The binder covers a largely helical surface of a carrier domain-containing protein from Alphaproteobacteria, where exposed leucine, isoleucine and methionine side chains lie among polar and charged ones. The binder is a nanobody, with three variable loops (CDR1 to CDR3) on a supporting framework.

Target sequence: MDTYAAATELAYPEISEIFADVFQHAGPLTRGTSPEDVSRWDSLQHIALIRALETTFAVRLSMDEMMEIRSVGDIERVLGRHGV

Starting nanobody: QVQLQESGGGLVQPGGSLRLSCAASGFTDGIVILSWVRQAPGEGREWVSDIIVVLNMAFYADSVKGRFTIARDNVKNTLYLLMDSLKSDDTAVYYCARLDVDLDSGPMTITEHWGQGTQVTVSS

Structure prediction before any mutation:
């Protein structure tokens, strides 16, 4: 727990690194962070996000889960269901 | 064989609306992204909106959020861009594009297909 306040706000601190890599987004994240807050979150980068989540957390996301992910909060909920 | 043909452009007053269409035919396999991209006079291309077909998920550039809507008619294989609250800054040639995304061969590879464009002019 390197950044206690940020770790308390996000269950998965790895998400910040993924957002930096995929979207070139270095700003702080909240559970409400969505494509409306992230300029480079287009269709292609959405697919890249999914691949990065699958690789980082060793999970396989279903089509319904790919559609469900529209915010950082959605990512946390989906990962939680996978027991990560 | 992928074929893209845009239509629906024209002259419209500020605050007006237009609907662009793109007939998007051809064989599809894998992940397909359908996009609207525009180019104003003397400027580079600007991504406007796209949709991941299999997921039916749409994304928008900041400059058009809340004003433009991308939609797809699966029966007619037609992509639409519904443009509301048009501004002079929206004046551009609008291109329909299709990106075929291949994830099978290691690095993600993309094949692009482009239409000829349709002119939108927002002027009094």
């Amino acid at each position: 727990m390197d950044t206690y306040a940020a770790a308390t706000e996000l269950a998965y601190p790895e998400i910040s690194e993924i957002f930096a890599d995929v979207f070139q987004h270095a700003g702080p994240l909240t559970r409400g962070t969505s494509p409306e807050d992230v300029s480079r979150w287009d269709s292609l980068q959405h697919i890249a996000l999914i691949r990065a989540l699958e690789t980082t957390f060793a999970v396989r996301l279903s089509m319904d889960e790919m559609m469900e992910i529209r915010s950082v909060g959605d990512i946390e909920r989906v990962l939680g269901r996978h027991g990560v | 064989q992928v074929q893209l043909q845009e239509s629906g452009g024209g002259l419209v007053q500020p605050g007006g609306s237009l609907r662009l269409s793109c007939a998007a035919s051809g064989f599809t396999d894998g992940i397909v992204i359908l996009s609207w991209v525009r180019q104003a006079p003397g400027e580079g291309r600007e991504w406007v909106s796209d949709i991941i077909v299999v997921l039916n998920m749409a994304f928008y550039a900041d400059s058009v959020k809340g004003r433009f809507t991308i939609a797809r008619d699966n029966v007619k294989n037609t992509l639409y861009l519904l443009m509301d609250s048009l501004k002079s800054d929206d004046t551009a040639v609008y291109y329909c594009a299709r990106l075929d995304v291949d994830l099978d061969s290691g690095p993600m590879t993309i094949t692009e297909h482009w239409g000829q464009g349709t002119q939108v002019t927002v002027s009094s």

Every structure and change in binding here is computed from a model of the interface, and none is measured. Each round mutates the working design, the best nanobody so far, and is compared with it.

## Round 1: D50T

Q: Framework residue D50 hydrogen-bonds to the side chain and backbone of target S43, close to the like-charged target D42. What does D50T do?

A: Predicted affinity falls sharply, and D50 stays. The variant has no reliable binding pose, but the result suggests that the hydrogen bonds outweigh any charge repulsion.

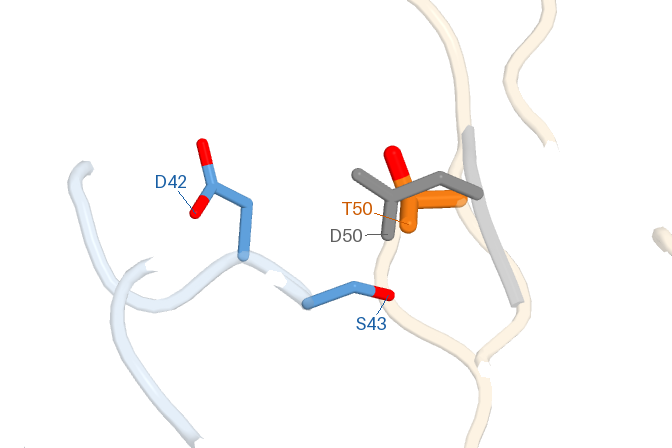
D50T overlaid on the earlier pose, with the old side chain gray, the new one orange, and target D42 and S43 blue. In every panel, a dashed line is a polar contact in that particular model; only those that persist from model to model count as bonds in the text.

## Round 2: F59L

Q: Framework residue F59 rests against target P35, W41, D42, S43 and H46. How does F59L fare?

A: A large fall in predicted affinity leaves F59 in place. The model cannot position this variant with confidence. Leucine probably lacks the breadth to cover the patch as a flat ring does.

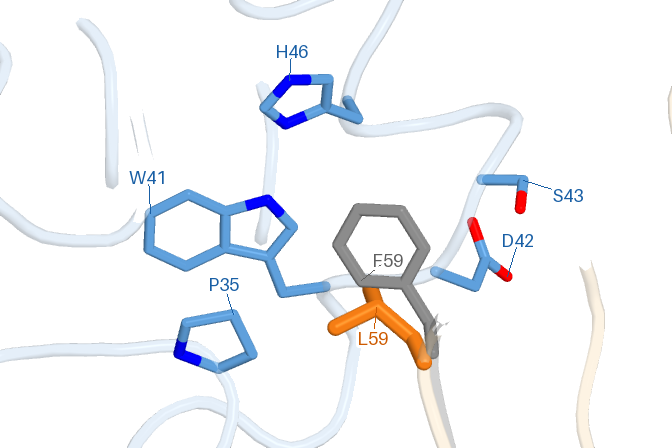
F59L overlaid on the earlier pose, beside target P35, W41, D42, S43 and H46.

## Round 3: I31L and I52N

Q: I31 in CDR1 touches target I47, and I52 in CDR2 meets target S43, H46 and I47. What follows from I31L with I52N?

A: Predicted affinity falls, and neither is kept. L31 still meets I47, while N52 only grazes S43 and I47. Lost nonpolar packing at position 52 is the likelier cause, though the pair does not isolate it.

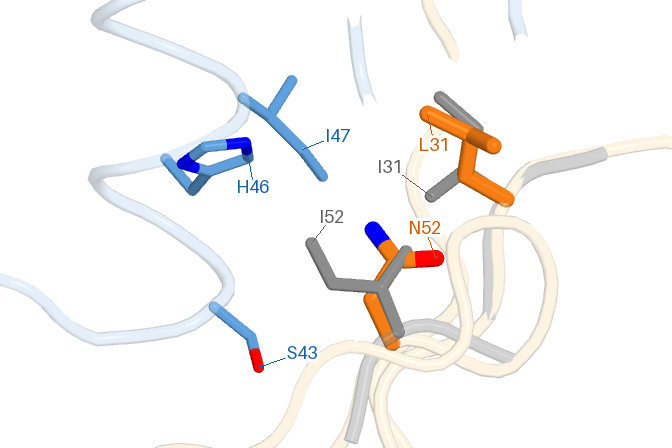
I31L and I52N with target S43, H46 and I47.

## Round 4: I31F and G106D

Q: I31 lies against target I47, while G106 in CDR3 just brushes target R51. What happens with I31F and G106D?

A: Predicted affinity rises, and both enter the working design. F31 keeps I47 and reaches target M63 and M66, D106 forms a salt bridge with R51, and binder V101 now meets I47. Wider hydrophobic coverage, charge pairing or both could be responsible.

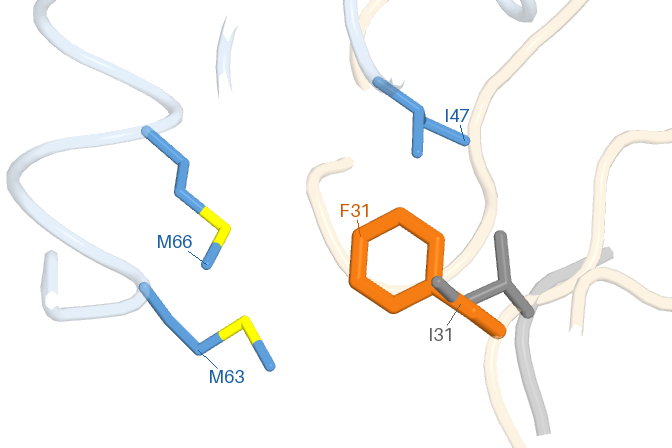
I31F with target I47, M63 and M66.

## Round 5: I52Q

Q: I52 sits against target S43, H46 and I47. What is the effect of I52Q?

A: Predicted affinity falls steeply, so I52 remains. Q52 hardly reaches S43 and I47 and loses H46, while contacts elsewhere come and go. A polar amide seems a poor substitute for a branched hydrocarbon here.

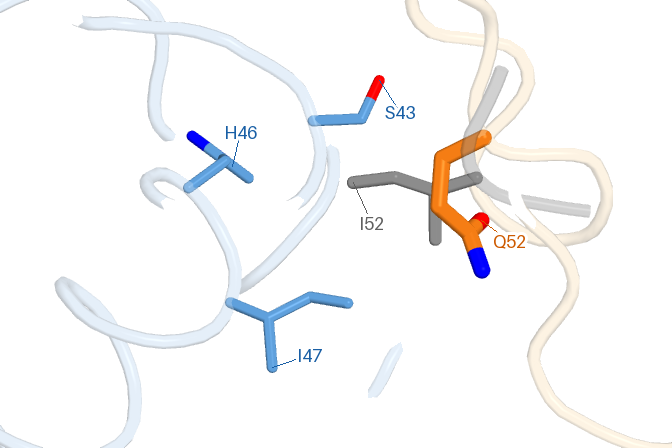
I52Q with target S43, H46 and I47.

## Round 6: L103F

Q: L103 in CDR3 contacts target I47. What does L103F bring?

A: It brings a rise in predicted affinity and is carried forward. F103 lies along target I47, I50, R51 and E54, and a backbone hydrogen bond links it to R51. Binder F59 and M108 pick up target P35 and I47, respectively. The larger ring probably helps by covering more of the helix.

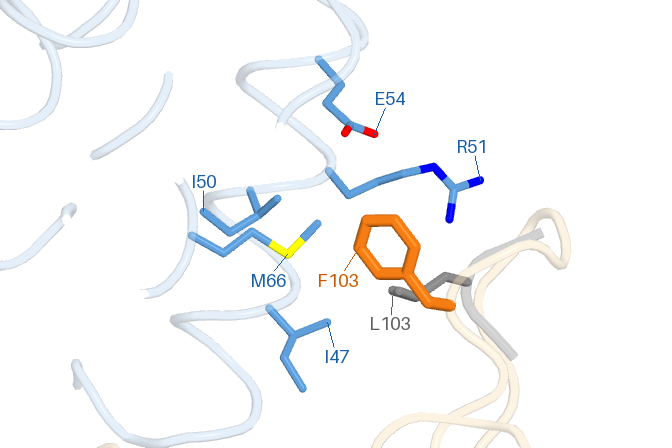
L103F with target I47, I50, R51, E54 and M66.

## Round 7: D106G

Q: D106 pairs with the positive charge of target R51. What happens when D106G restores the glycine?

A: Predicted affinity falls, and D106 is retained. G106 makes a backbone hydrogen bond to R51, but the salt bridge is gone, as are some contacts of binder F31, F103 and S105. This single reversal suggests that the aspartate contributes in its own right.

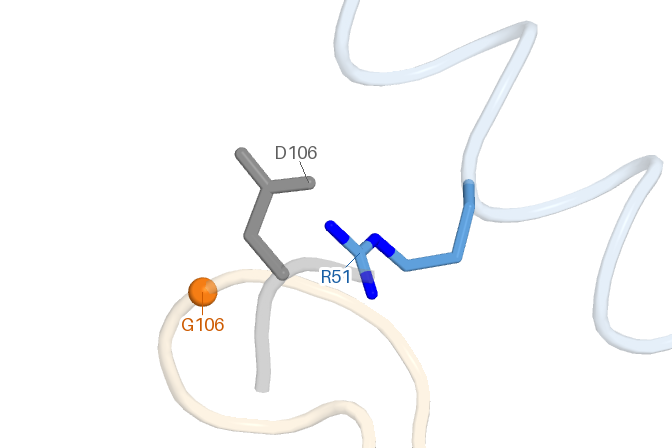
D106G with target R51.

## Round 8: F31W

Q: F31 spans target I47, M63 and M66. How does F31W compare?

A: Predicted affinity is about unchanged, and the working design keeps F31. W31 touches I47 and M66 but not M63, so the bigger ring appears tolerated without adding anything.

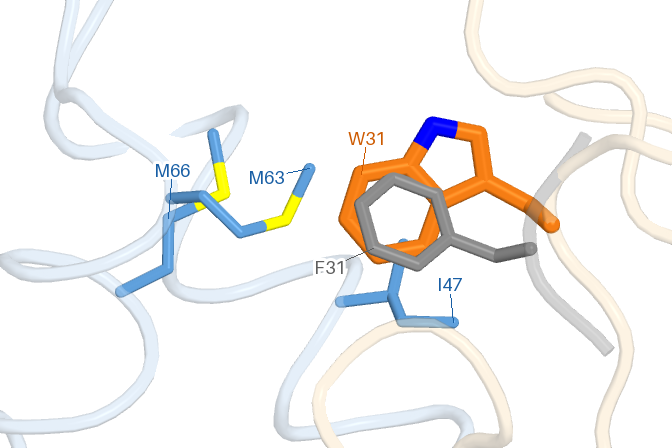
F31W with target I47, M63 and M66.

## Round 9: F31V

Q: What does F31V do at the same site, where the ring meets target I47, M63 and M66?

A: Here predicted affinity falls, so F31 stays. V31 reaches only I47, and binder I33 and V101 lose touch with that residue. Valine is probably too short to bridge across to the methionines as either ring can.

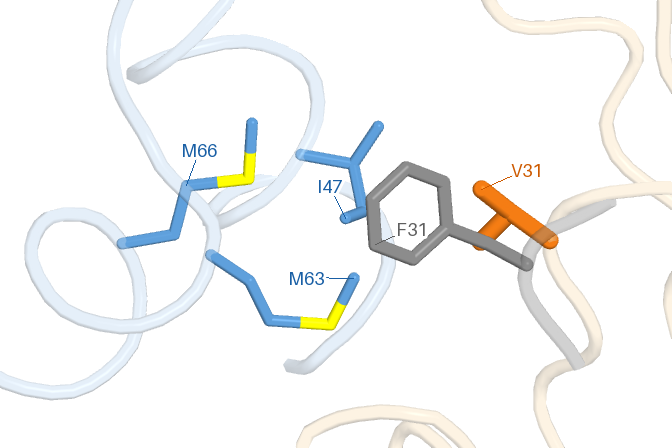
F31V with target I47, M63 and M66.

## Round 10: F59L

Q: F59 still covers target P35, W41, D42, S43 and H46. How does F59L fare with F31, F103 and D106 present?

A: Once more predicted affinity falls a long way, and the mutation is dropped. No dependable pose emerges. The gains in the loops apparently cannot replace this framework ring.

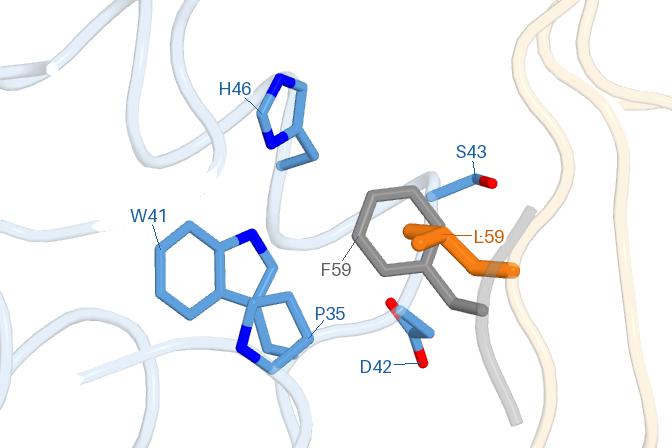
F59L with target P35, W41, D42, S43 and H46.

## Round 11: M57T and S105A

Q: M57 in CDR2 touches target H46, M67 and R70, and S105 in CDR3 makes a backbone hydrogen bond to target R51. What comes of M57T with S105A?

A: Predicted affinity falls, and both are set aside. A105 keeps the backbone bond, which needs no hydroxyl, whereas T57 only skims target S43 and R70. Losing methionine's reach is the likely cause, though neither mutation is tested alone.

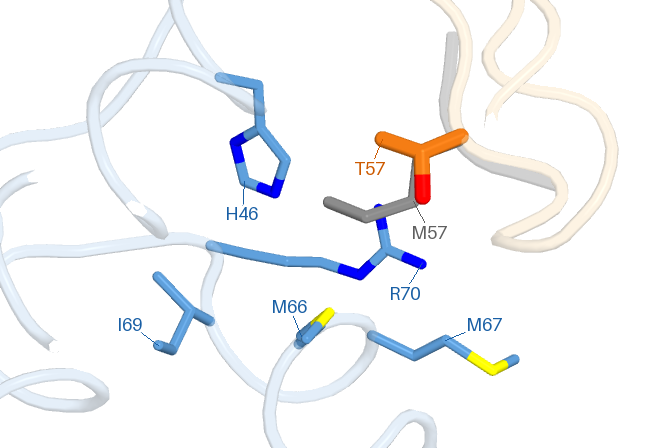
M57T with target H46, M66, M67, I69 and R70.

## Round 12: D50R

Q: D50 bonds to target S43 beside the negative target D42. What does the charge reversal D50R do?

A: The fall in predicted affinity is large, and D50 stays. The pose is too uncertain to read contacts from. As threonine also fares badly, aspartate's fit to S43 probably matters more than the nearby charge.

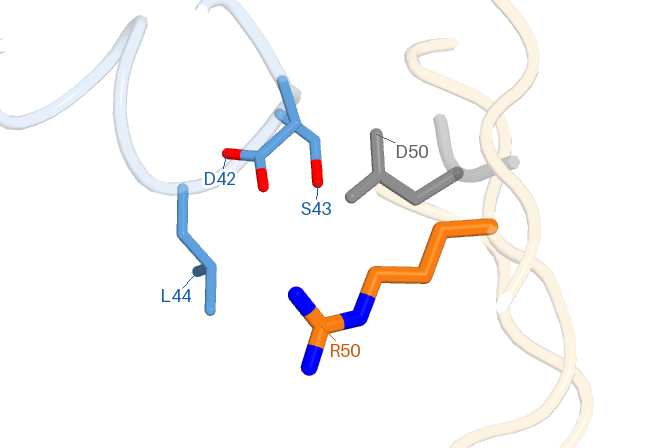
D50R with target D42, S43 and L44.

## Round 13: I52S

Q: I52 fills the space beside target S43, H46 and I47. What about I52S?

A: Predicted affinity falls heavily, leaving I52 in place. S52 makes a backbone hydrogen bond to S43 but gives up the packing, and binder V101 loses I47. As with the amides, missing hydrophobic bulk is the likely problem.

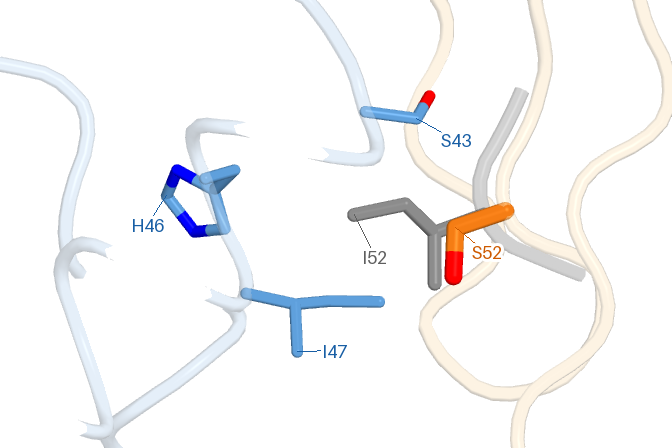
I52S with target S43, H46 and I47.

## Round 14: L55G

Q: L55 in CDR2 nestles among target M63, M66 and M67. What results from L55G?

A: Predicted affinity falls, so L55 is kept. G55 makes only glancing contact with target M67 and R70. Some contacts form elsewhere, but binder I33, I52 and V101 all lose target I47. Leucine plausibly both covers the methionines and steadies the pose.

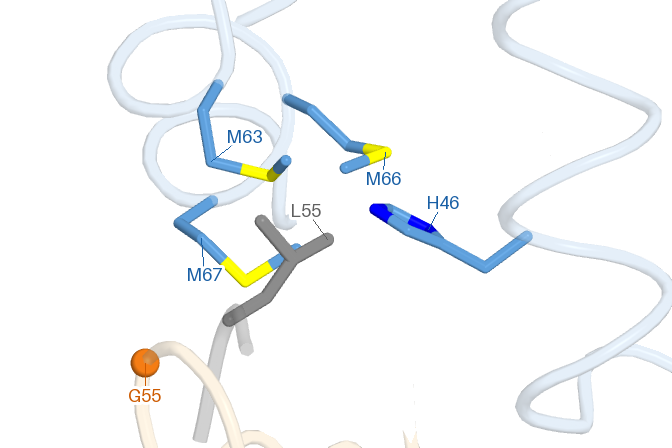
L55G with target H46, M63, M66 and M67.

## Round 15: L99R

Q: L99 in CDR3 has no consistent contact with the target. What does L99R do?

A: Predicted affinity rises, and R99 joins the working design. It hydrogen-bonds to target S43, and binder L55 gains a backbone bond to target R70. Binder F31 loses target M63, while W47 and D50 no longer sit close to target D42. The new bonds or eased repulsion could explain the gain.

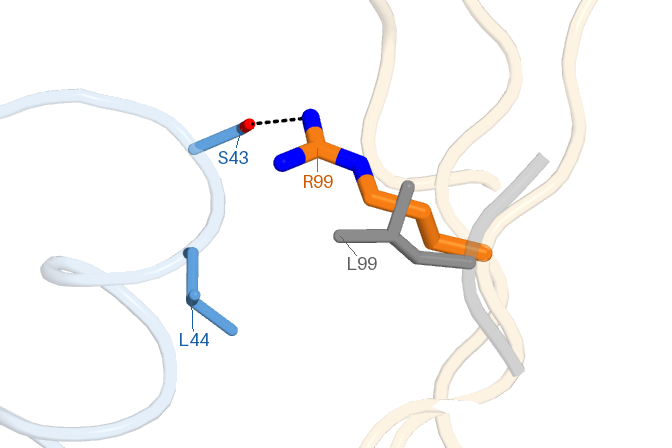
L99R with target S43 and L44.

## Round 16: R99K

Q: R99 hydrogen-bonds to target S43. How does R99K compare?

A: Predicted affinity holds roughly level, and R99 stays. K99 has no lasting target contact, so contacts do not explain the tie. Positive charge near binder D50 and target D42 may matter more than the hydrogen bond.

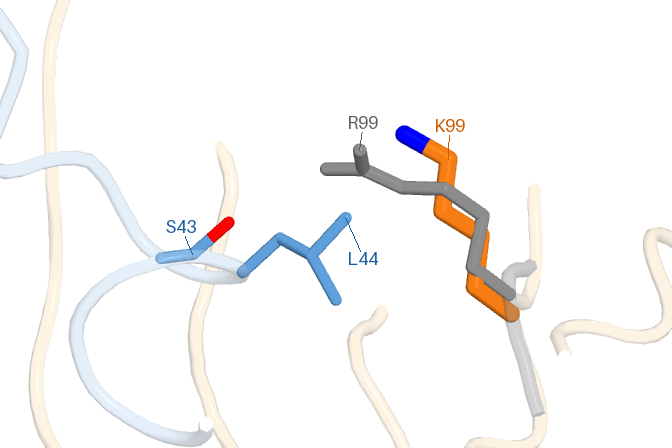
R99K with target S43 and L44.

## What this target wants

The best design carries I31F, L99R, L103F and G106D, and its predicted affinity is far above that of the start, with a confidently modelled interface.

Final nanobody: QVQLQESGGGLVQPGGSLRLSCAASGFTDGFVILSWVRQAPGEGREWVSDIIVVLNMAFYADSVKGRFTIARDNVKNTLYLLMDSLKSDDTAVYYCARRDVDFDSDPMTITEHWGQGTQVTVSS

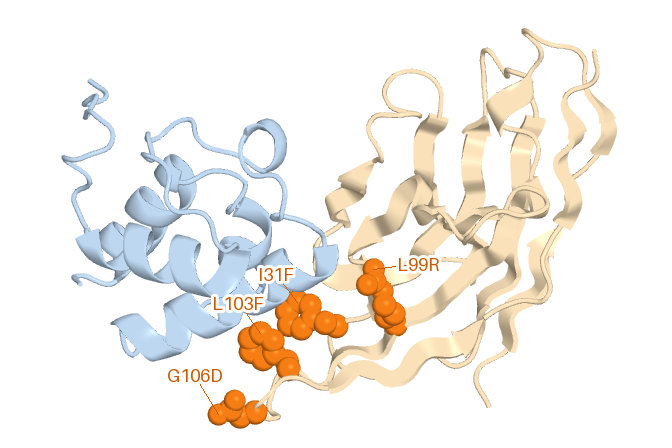
The final complex, with the target pale blue, the binder pale orange and the side chains that differ from the start as orange spheres.

The predictions favor aspartate at binder position 50 to bond with target S43, isoleucine at 52 against target H46 and I47, and phenylalanine at 59 over the patch around target W41. Around this core, they favor aromatic rings at 31 and 103 near target I47, leucine at 55 on the target's methionines, and probably a long nonpolar side chain at 57. An acidic residue at 106 suits target R51, and either arginine or lysine suits position 99.

They argue against polar replacements at 52, smaller side chains at 31, 55 or 59, and replacing binder D50 merely because a like charge lies nearby.